Engineer: The target is an RNA methyltransferase from Pseudomonadota, or possibly one domain of it: MCLGIPVQVLECGAHFARCVGRNGEVRIDLSLVGAQPVGSWLLCFLDAAREVIDAERAASINAALNALAAVQSGETDLSAFFADLDREPQLPEFLRTQTS

The starting nanobody, numbered sequentially along its chain, is: DVQLQESGGGSVQAGGSLTLSCTASGLISSFNSMGWYRQAPGKERELIATILSDGRPSYKDSVQGRFIITRDNTGDNTKSTVTLQMNRLKPEDTAVYYCNTMDYTYAKDTWGQGTRVTVSS

Folding the sequences together gives this model.
């Protein structure tokens, strides 16, 4: 299990909740945590709530997820750039780089 | 950054109605929610109503059927106004009501300064 996604409850039934988070609206299984009030934050994995969290923790987790996405986007950009440059690193180094 | 302008509030007798308004400008993501939390003295702040940028509302059970949240997005959705119509008010609705926005792409929320609502019996 890697990263959980914080979601906020917008409607709650007995066993499922309509929630919203960074990836949009999602239906969340409440089997492990039980019914939750509107506005509650849940930490979810695979569309199931594993933990009830507070808003501060939800914000911290979302900030970490945003930072991870930014690193992955940079790594993806570097990977594509590196593949194109397999011609080489010459110069090395520079790609580093004199031109942006 | 998002800027919030809140208005409305005040004092009413039980059974009365009040309307709160909140305008957000500078919304970055087109997928967001706006709504109100409230905080009574000595209690934790609680979400009472929220409305997604596509207009779908959600309510806390204790206000369902009494409060109506609506949203009007103007321009290119970088400015939105939400309105909370509070009907059949009860003394237990007495609190400071805070407008809140949540940008789900950036995990960023913004809070208003708060609007006091007092319901006397």
């Amino acid at each position: 299990m890697c990263l959980g996604i914080p979601v906020q409850v917008l409607e709650c039934g007995a066993h499922f909740a309509r929630c919203v988070g960074r990836n949009g609206e999602v239906r969340i299984d409440l089997s492990l945590v039980g019914a939750q009030p509107v506005g509650s934050w849940l930490l979810c994995f695979l569309d199931a709530a594993r933990e009830v969290i507070d808003a501060e923790r939800a914000a911290s987790i979302n900030a970490a997820l945003n930072a991870l996405a930014a690193v992955q986007s940079g790594e993806t950009d570097l990977s594509a750039f590196f593949a194109d440059l397999d011609r080489e690193p010459q110069l090395p180094e520079f790609l580093r780089t004199q031109t942006s | 950054d998002v800027q919030l302008q809140e208005s409305g509030g005040g004092s009413v007798q039980a059974g009365g109605s009040l309307t709160l308004s909140c305008t957000a400008s500078g919304l970055i993501s087109s997928f967001n929610s706006m709504g109100w939390y409230r905080q009574a003295p000595g209690k934790e702040r609680e979400l009472i109503a929220t409305i997604l940028s596509d207009g779908r509302p959600s309510y806390k059970d204790s206000v369902q059927g009494r409060f109506i949240i609506t949203r009007d997005n103007t321009g290119d959705n970088t400015k939105s106004t939400v309105t909370l119509q509070m009907n059949r008010l009860k003394p237990e609705d007495t609190a400071v009501y805070y407008c809140n926005t949540m940008d789900y792409t950036y995990a960023k929320d913004t809070w208003g300064q708060g609007t006091r609502v007092t319901v006397s019996s």

Which site are we looking at?

Analyst: It spans the target's strand residues Q8, L10, E11, R18, V20, E25 and W41, loop residues G21, R22, G24 and V38, and helical residues A55, A58, A59, N62 and N66. All structures and effects here come from computation, not experiment.

Engineer: The starting binder has no reliable pose, so A107 in its CDR3 has no contacts to go on. Does A107->V reduce binding to the target?

Analyst: No, it increases predicted binding. V107 rests against the target's W41, A58, A59 and N62. The branched side chain probably fills a largely nonpolar patch that alanine is too small to cover. This variant becomes the current lead.

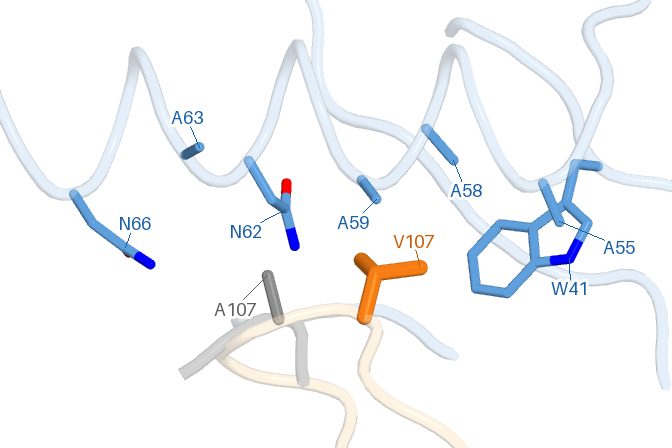
A107->V near the target's W41, A58, A59 and N62, with the old side chain gray, the new one orange and target residues blue. The close-ups each come from a single predicted structure, whose polar contacts are dashed; the text goes by what most predictions agree on, which may be fewer bonds.

Engineer: The binder's F31, in CDR1, lies against the target's V20 and G24. Its Y104, in CDR3, touches the target's V20, G21 and W41, hydrogen-bonds to Q8 and makes a backbone hydrogen bond to N62. Characterise the outcome of F31->Y + Y104->Q.

Analyst: Greatly impaired binding is predicted, with no dependable pose. Losing the aromatic ring at 104 is a plausible cause, but the two substitutions cannot be separated.

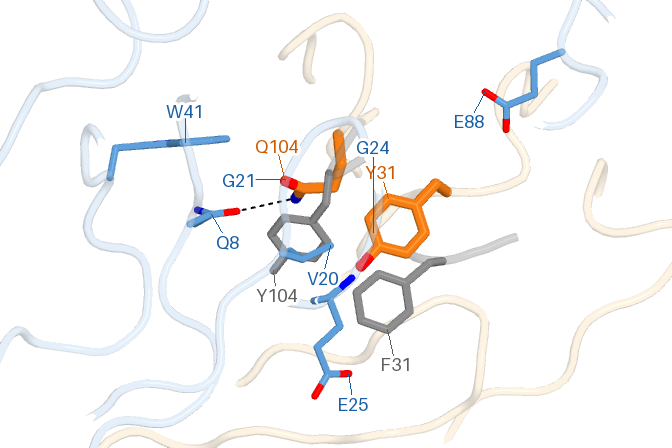
F31->Y + Y104->Q with the target's Q8, V20, G21, G24 and W41.

Engineer: Y104->I alone puts an aliphatic group where that ring meets the target's V20, G21 and W41. Is this variant worse than the current lead?

Analyst: Yes, it is predicted to be worse, and its placement is uncertain. Isoleucine is hydrophobic, but it lacks the flat face and the hydroxyl that tyrosine presumably uses here.

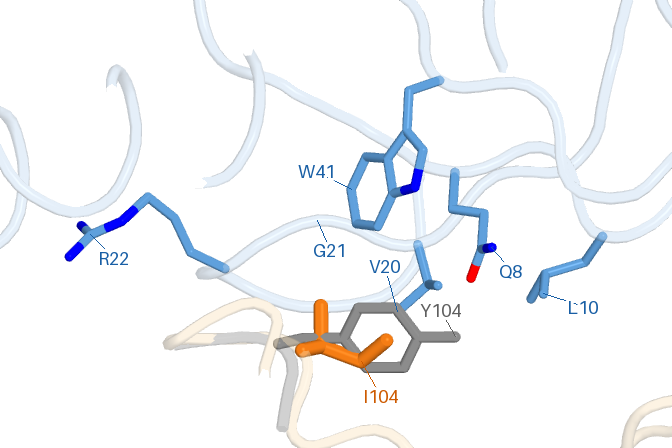
Y104->I with the target's Q8, V20, G21 and W41.

Engineer: Y106, in the binder's CDR3, only grazes the target's N66. Imagine a version differing only by Y106->W. How would its affinity compare?

Analyst: Its predicted affinity is lower, and no clear pose emerges. So faint an original contact does not explain the loss.

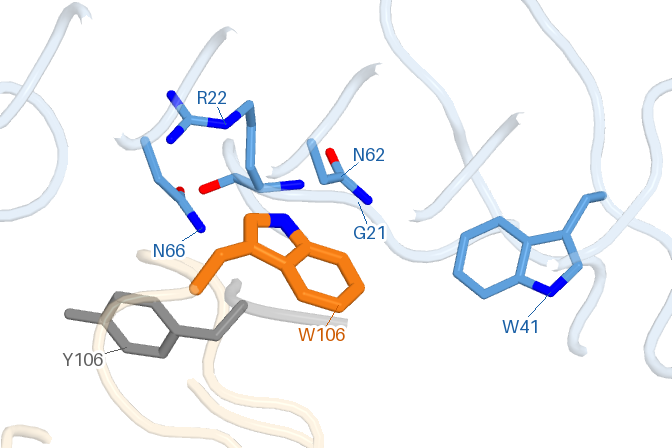
Y106->W with the target's R22, W41, N62 and N66.

Engineer: The binder's V107 sits on the target's W41, A58, A59 and N62. In your opinion, does V107->D push affinity up or down?

Analyst: Far down, in the prediction, with no settled pose. Burying a carboxylate against tryptophan and alanines would strip away its water without supplying a countercharge.

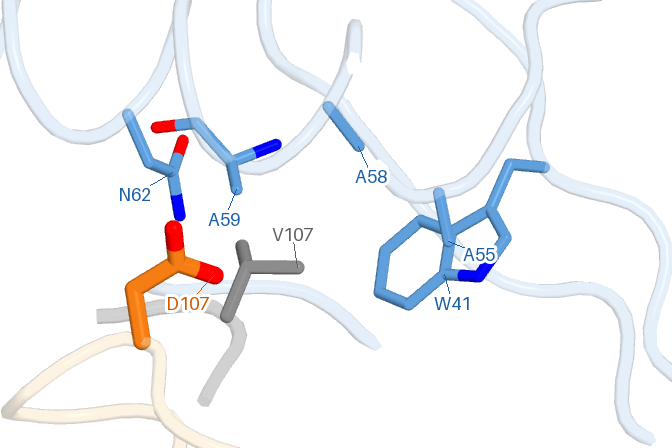
V107->D overlaid on the earlier design's pose, with the target's W41, A58, A59 and N62.

Engineer: Back to the binder's Y104, on the target's V20, G21 and W41. Does Y104->M improve recognition?

Analyst: No, modelled recognition worsens, and the pose is unreliable. A flexible nonpolar chain apparently cannot replace the rigid ring and its hydrogen bond to the target's Q8.

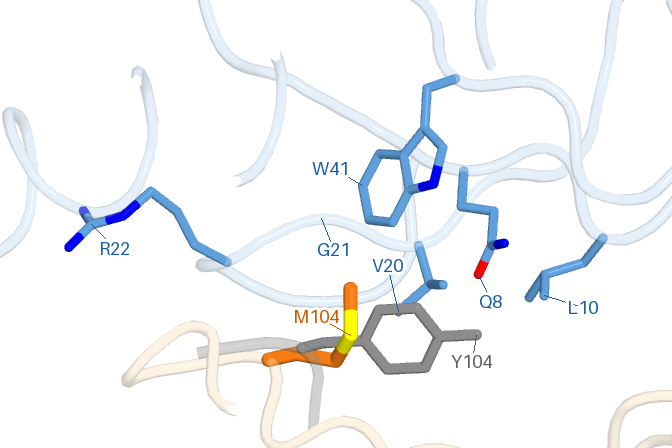
Y104->M with the target's Q8, V20, G21 and W41.

Engineer: Does Y104->V, a much shorter side chain at those same contacts, reduce binding?

Analyst: Yes, it sharply reduces predicted binding, again without a trustworthy pose. Valine probably leaves much of tyrosine's space empty, and it has no polar tip for the target's Q8.

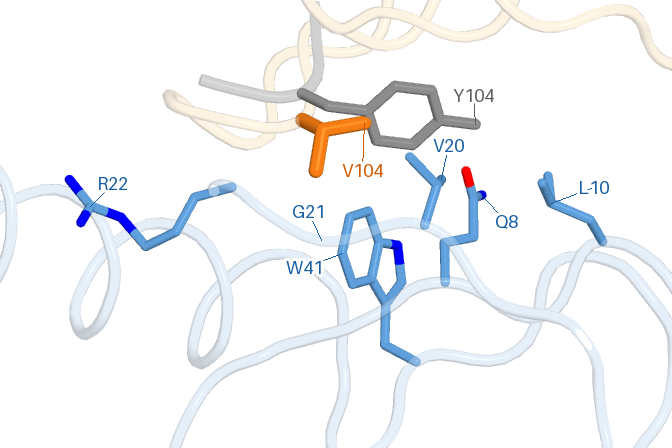
Y104->V with the target's Q8, V20, G21 and W41.

Engineer: The binder's T105, in CDR3, makes a backbone hydrogen bond to the target's N62. What is the binding outcome of T105->D?

Analyst: Severely impaired binding is expected, and the binder has no clear placement. A backbone contact does not account for that, though aspartate might change the loop's preferred shape.

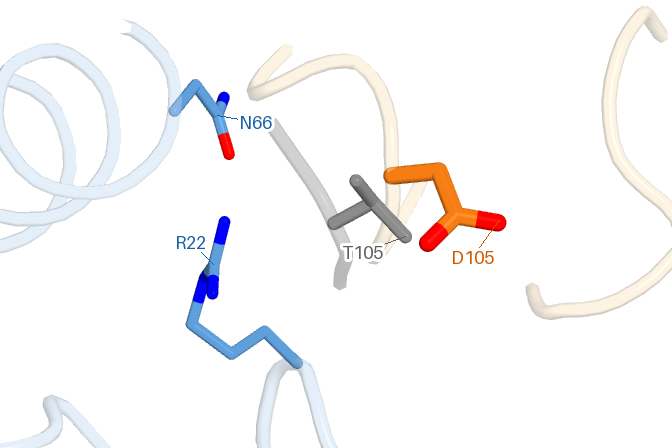
T105->D overlaid on the earlier design's pose, with the target's R22 and N66.

Engineer: The binder's F31 leans on the target's V20 and G24. Is the F31->S variant worse than the current lead?

Analyst: No, it is predicted to be far better. S31 hydrogen-bonds to the backbone of the target's G21, and the binder's L52 gains contact with the target's E25. A small polar residue probably lets CDR1 approach this glycine-rich loop, whose backbone is accessible. The current lead now carries A107->V + F31->S.

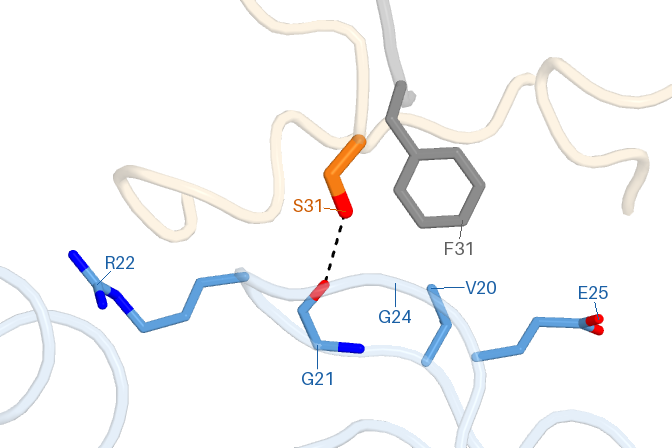
F31->S with the target's V20, G21, R22 and G24.

Engineer: In this lead, the binder's Y104 keeps its hydrogen bonds and lies against the target's Q8, V20, G21 and W41. How would a version with Y104->W compare?

Analyst: Its computed affinity is much lower, with no convincing pose. Aromatic character alone seems insufficient: the indole may be too wide, and it cannot put a hydroxyl beside the target's Q8.

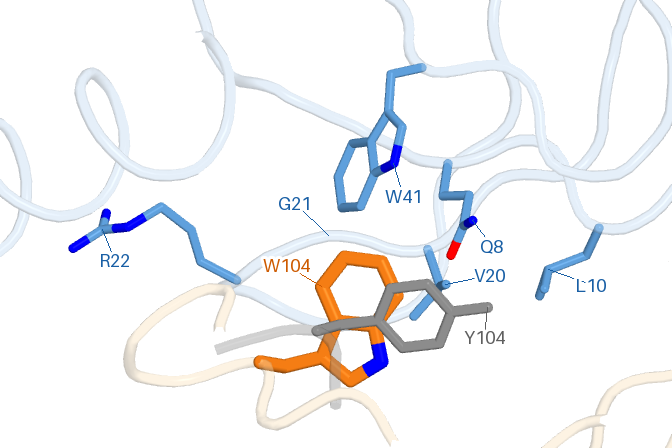
Y104->W with the target's Q8, V20, G21 and W41.

Engineer: The binder's T105 now makes backbone hydrogen bonds to the target's N62 and N66. Does T105->I push affinity up or down?

Analyst: Down, according to the prediction. I105 touches the target's R22 and keeps the bond to N62, but loses the one to N66. The added contact may not repay that loss in this lead.

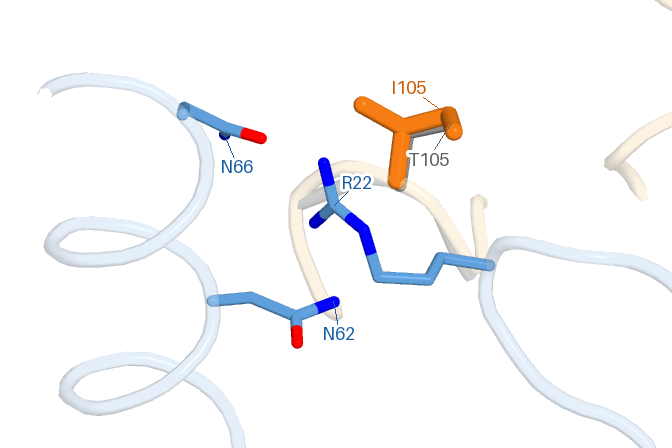
T105->I with the target's R22, N62 and N66.

Engineer: S58, in the binder's CDR2, touches the target's L10 and E11 and hydrogen-bonds to R18. D109, in CDR3, has no persistent target contact. Does S58->Y + D109->E improve recognition?

Analyst: Yes, predicted recognition improves. Y58 lies on the target's L10 and E11, while E109 makes no steady contact. The hydrogen bond to R18 goes, as does a backbone bond from the binder's P57 to that arginine. Broader coverage by the ring might outweigh those losses, but neither substitution is isolated. Both join the current lead.

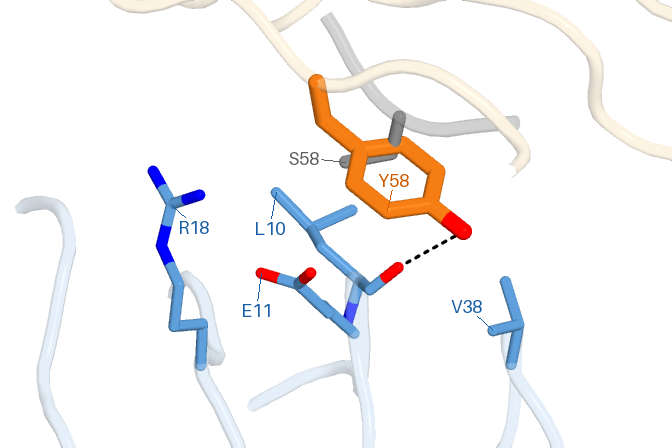
S58->Y with the target's L10, E11, R18 and V38.

Engineer: The binder's S31 hydrogen-bonds to the target's G21 backbone and touches R22, while its T105 has backbone bonds to the target's N62 and N66. Does S31->Y + T105->W reduce binding?

Analyst: Yes, it greatly reduces modelled binding. Y31 touches the target's G24 and loses the G21 bond. W105 rests on the target's R22 and N66, keeping only the backbone bond to N62. The large rings may hold the loops away from their partners, though either could be responsible.

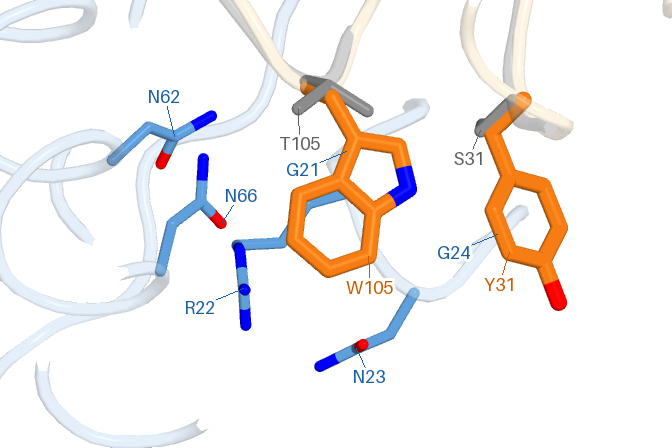
S31->Y + T105->W, with the old binder overlaid on the new pose, near the target's G21, R22, G24, N62 and N66.

Engineer: T50, in the binder's CDR2, contacts the target's L10, and T105 has those same backbone bonds. Characterise T50->I + T105->D.

Analyst: Impaired binding is predicted. I50 still touches the target's L10, but D105 loses the bond to N66. The binder's R56 gains packing against the target's E25, while its framework L47 leaves the target's V38. Aspartate is suspect, given its result alone in an earlier lead, but the effect of I50 is unknown.

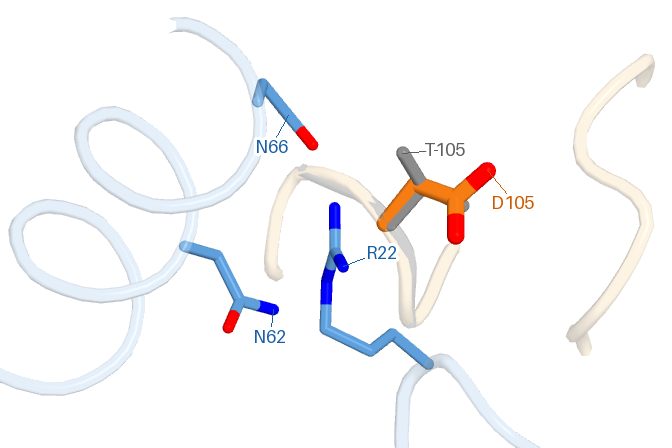
T105->D with the target's R22, N62 and N66.

Engineer: Take the binder's S31, at the target's G21 and R22, and its T105, at the target's N62 and N66. Is the S31->D + T105->H variant worse than the current lead?

Analyst: Yes, far worse in the prediction. H105 keeps both backbone bonds and adds a hydrogen bond to the target's N66, but D31 merely brushes the target's G21, R22 and G24. That points toward the lost serine bond without proving it. The nearby arginine yields no salt bridge.

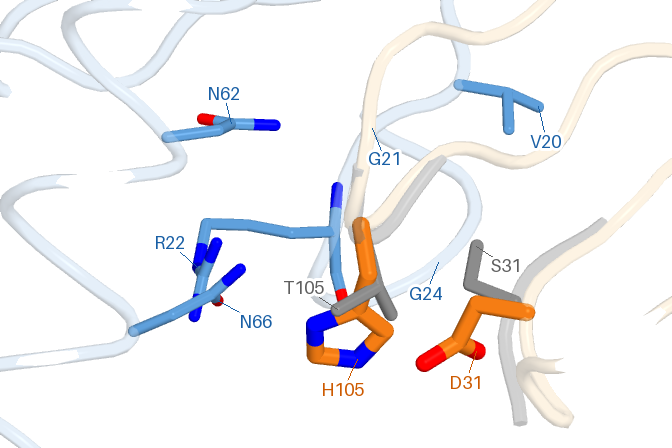
S31->D + T105->H with the target's G21, R22, G24, N62 and N66.

Engineer: Imagine T105->I alone again, now in the lead carrying Y58 and E109, where threonine still bonds to the target's N62 and N66. How would affinity compare?

Analyst: Predicted affinity is roughly unchanged, so the lead keeps threonine. I105 again trades the bond to the target's N66 for contact with R22. These contacts do not explain why the same trade costs something in the earlier lead.

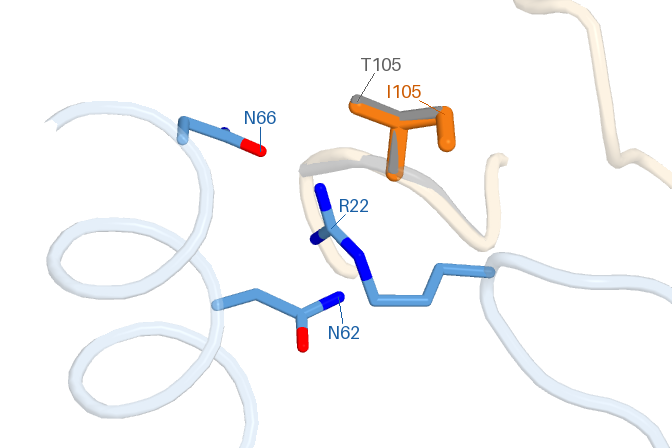
T105->I with the target's R22, N62 and N66.

Engineer: R56, in the binder's CDR2, forms a salt bridge with the target's E25. Which way does R56->P push affinity?

Analyst: Down, by the computation. P56 makes a backbone hydrogen bond to the target's R18, but the salt bridge is gone. The charge pair is probably worth more, and proline may also constrain the loop.

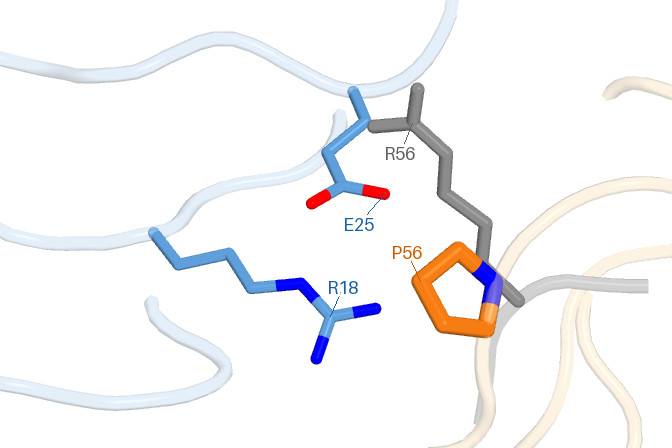
R56->P with the target's R18 and E25.

Engineer: The binder's Y104 still touches the target's Q8, V20, G21 and W41, with hydrogen bonds to Q8 and N62. Does Y104->P improve recognition?

Analyst: No, predicted recognition worsens greatly. P104 keeps the target's V20, G21 and N62 but loses Q8 and W41. The binder's Y37 now hydrogen-bonds to Q8 and its L47 touches the target's G39, while its S31 loses hold of G21 and R22. The interface seems to shift without the tyrosine.

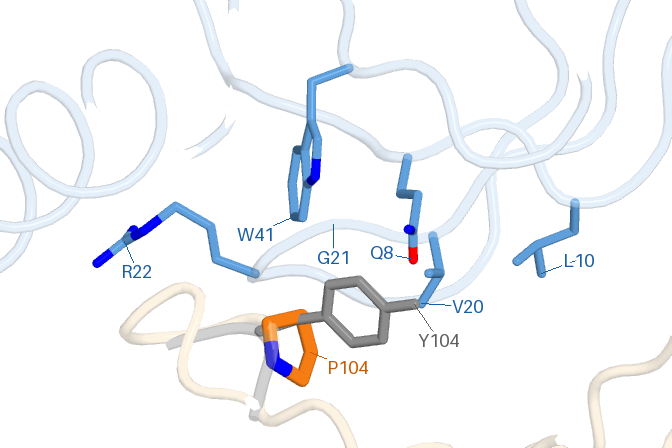
Y104->P with the target's Q8, V20, G21 and W41.

Engineer: The binder's R56 pairs with the target's E25, and its Y58 covers the target's L10 and E11. Does R56->I + Y58->G reduce binding?

Analyst: Yes, it reduces expected binding. I56 only skims the target's R18 and E25, and G58 scarcely reaches R18. The salt bridge and the ring's packing disappear together, so their shares are unknown.

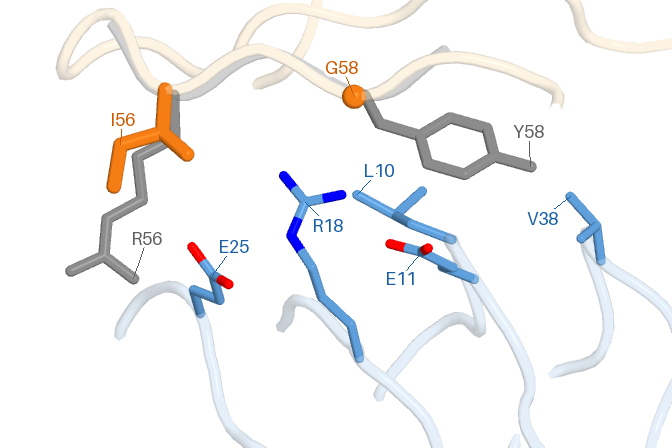
R56->I + Y58->G with the target's L10, E11, R18 and E25.

Engineer: Which design comes out best overall?

Analyst: The one carrying F31->S + S58->Y + A107->V + D109->E. It has a confidently modelled interface and is predicted to bind far better than the start. Its sequence is: DVQLQESGGGSVQAGGSLTLSCTASGLISSSNSMGWYRQAPGKERELIATILSDGRPYYKDSVQGRFIITRDNTGDNTKSTVTLQMNRLKPEDTAVYYCNTMDYTYVKETWGQGTRVTVSS

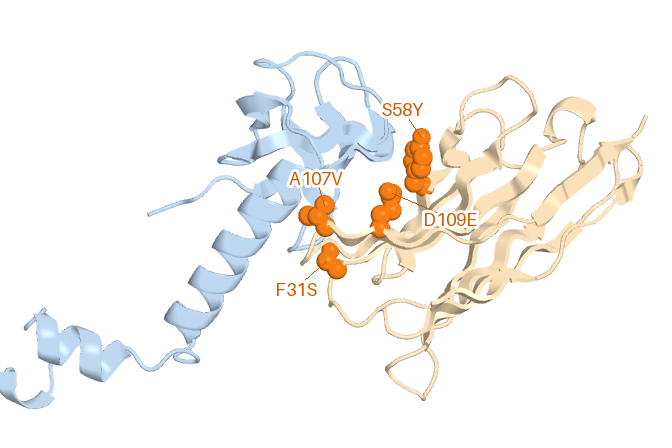
The final complex, with the target pale blue, the binder pale orange and side chains that differ from the start as orange spheres.

Engineer: What does this target want from a binder?

Analyst: In CDR3, the predictions favor tyrosine at 104, covering the target's V20, G21 and W41 and hydrogen-bonding to Q8. They favor a compact hydrophobic residue, valine, at 107, against the target's W41 and helical alanines, with the binder's M102 also on W41. Threonine at 105 supports backbone bonds to the target's N62 and N66, though isoleucine matches it in the final design.

In CDR1, they favor a small hydrogen-bonding serine at 31, beside the target's G21. In CDR2, they favor arginine at 56, opposite the target's E25, and more tentatively tyrosine at 58, over L10 and E11. The binder's L47, T50 and L52 add packing on the target's V38, L10 and V20, respectively.

The predictions argue against replacing Y104, putting aspartate at 105 or 107, using tryptophan at 106, placing a bulky ring at 31, or giving up the positive charge at 56.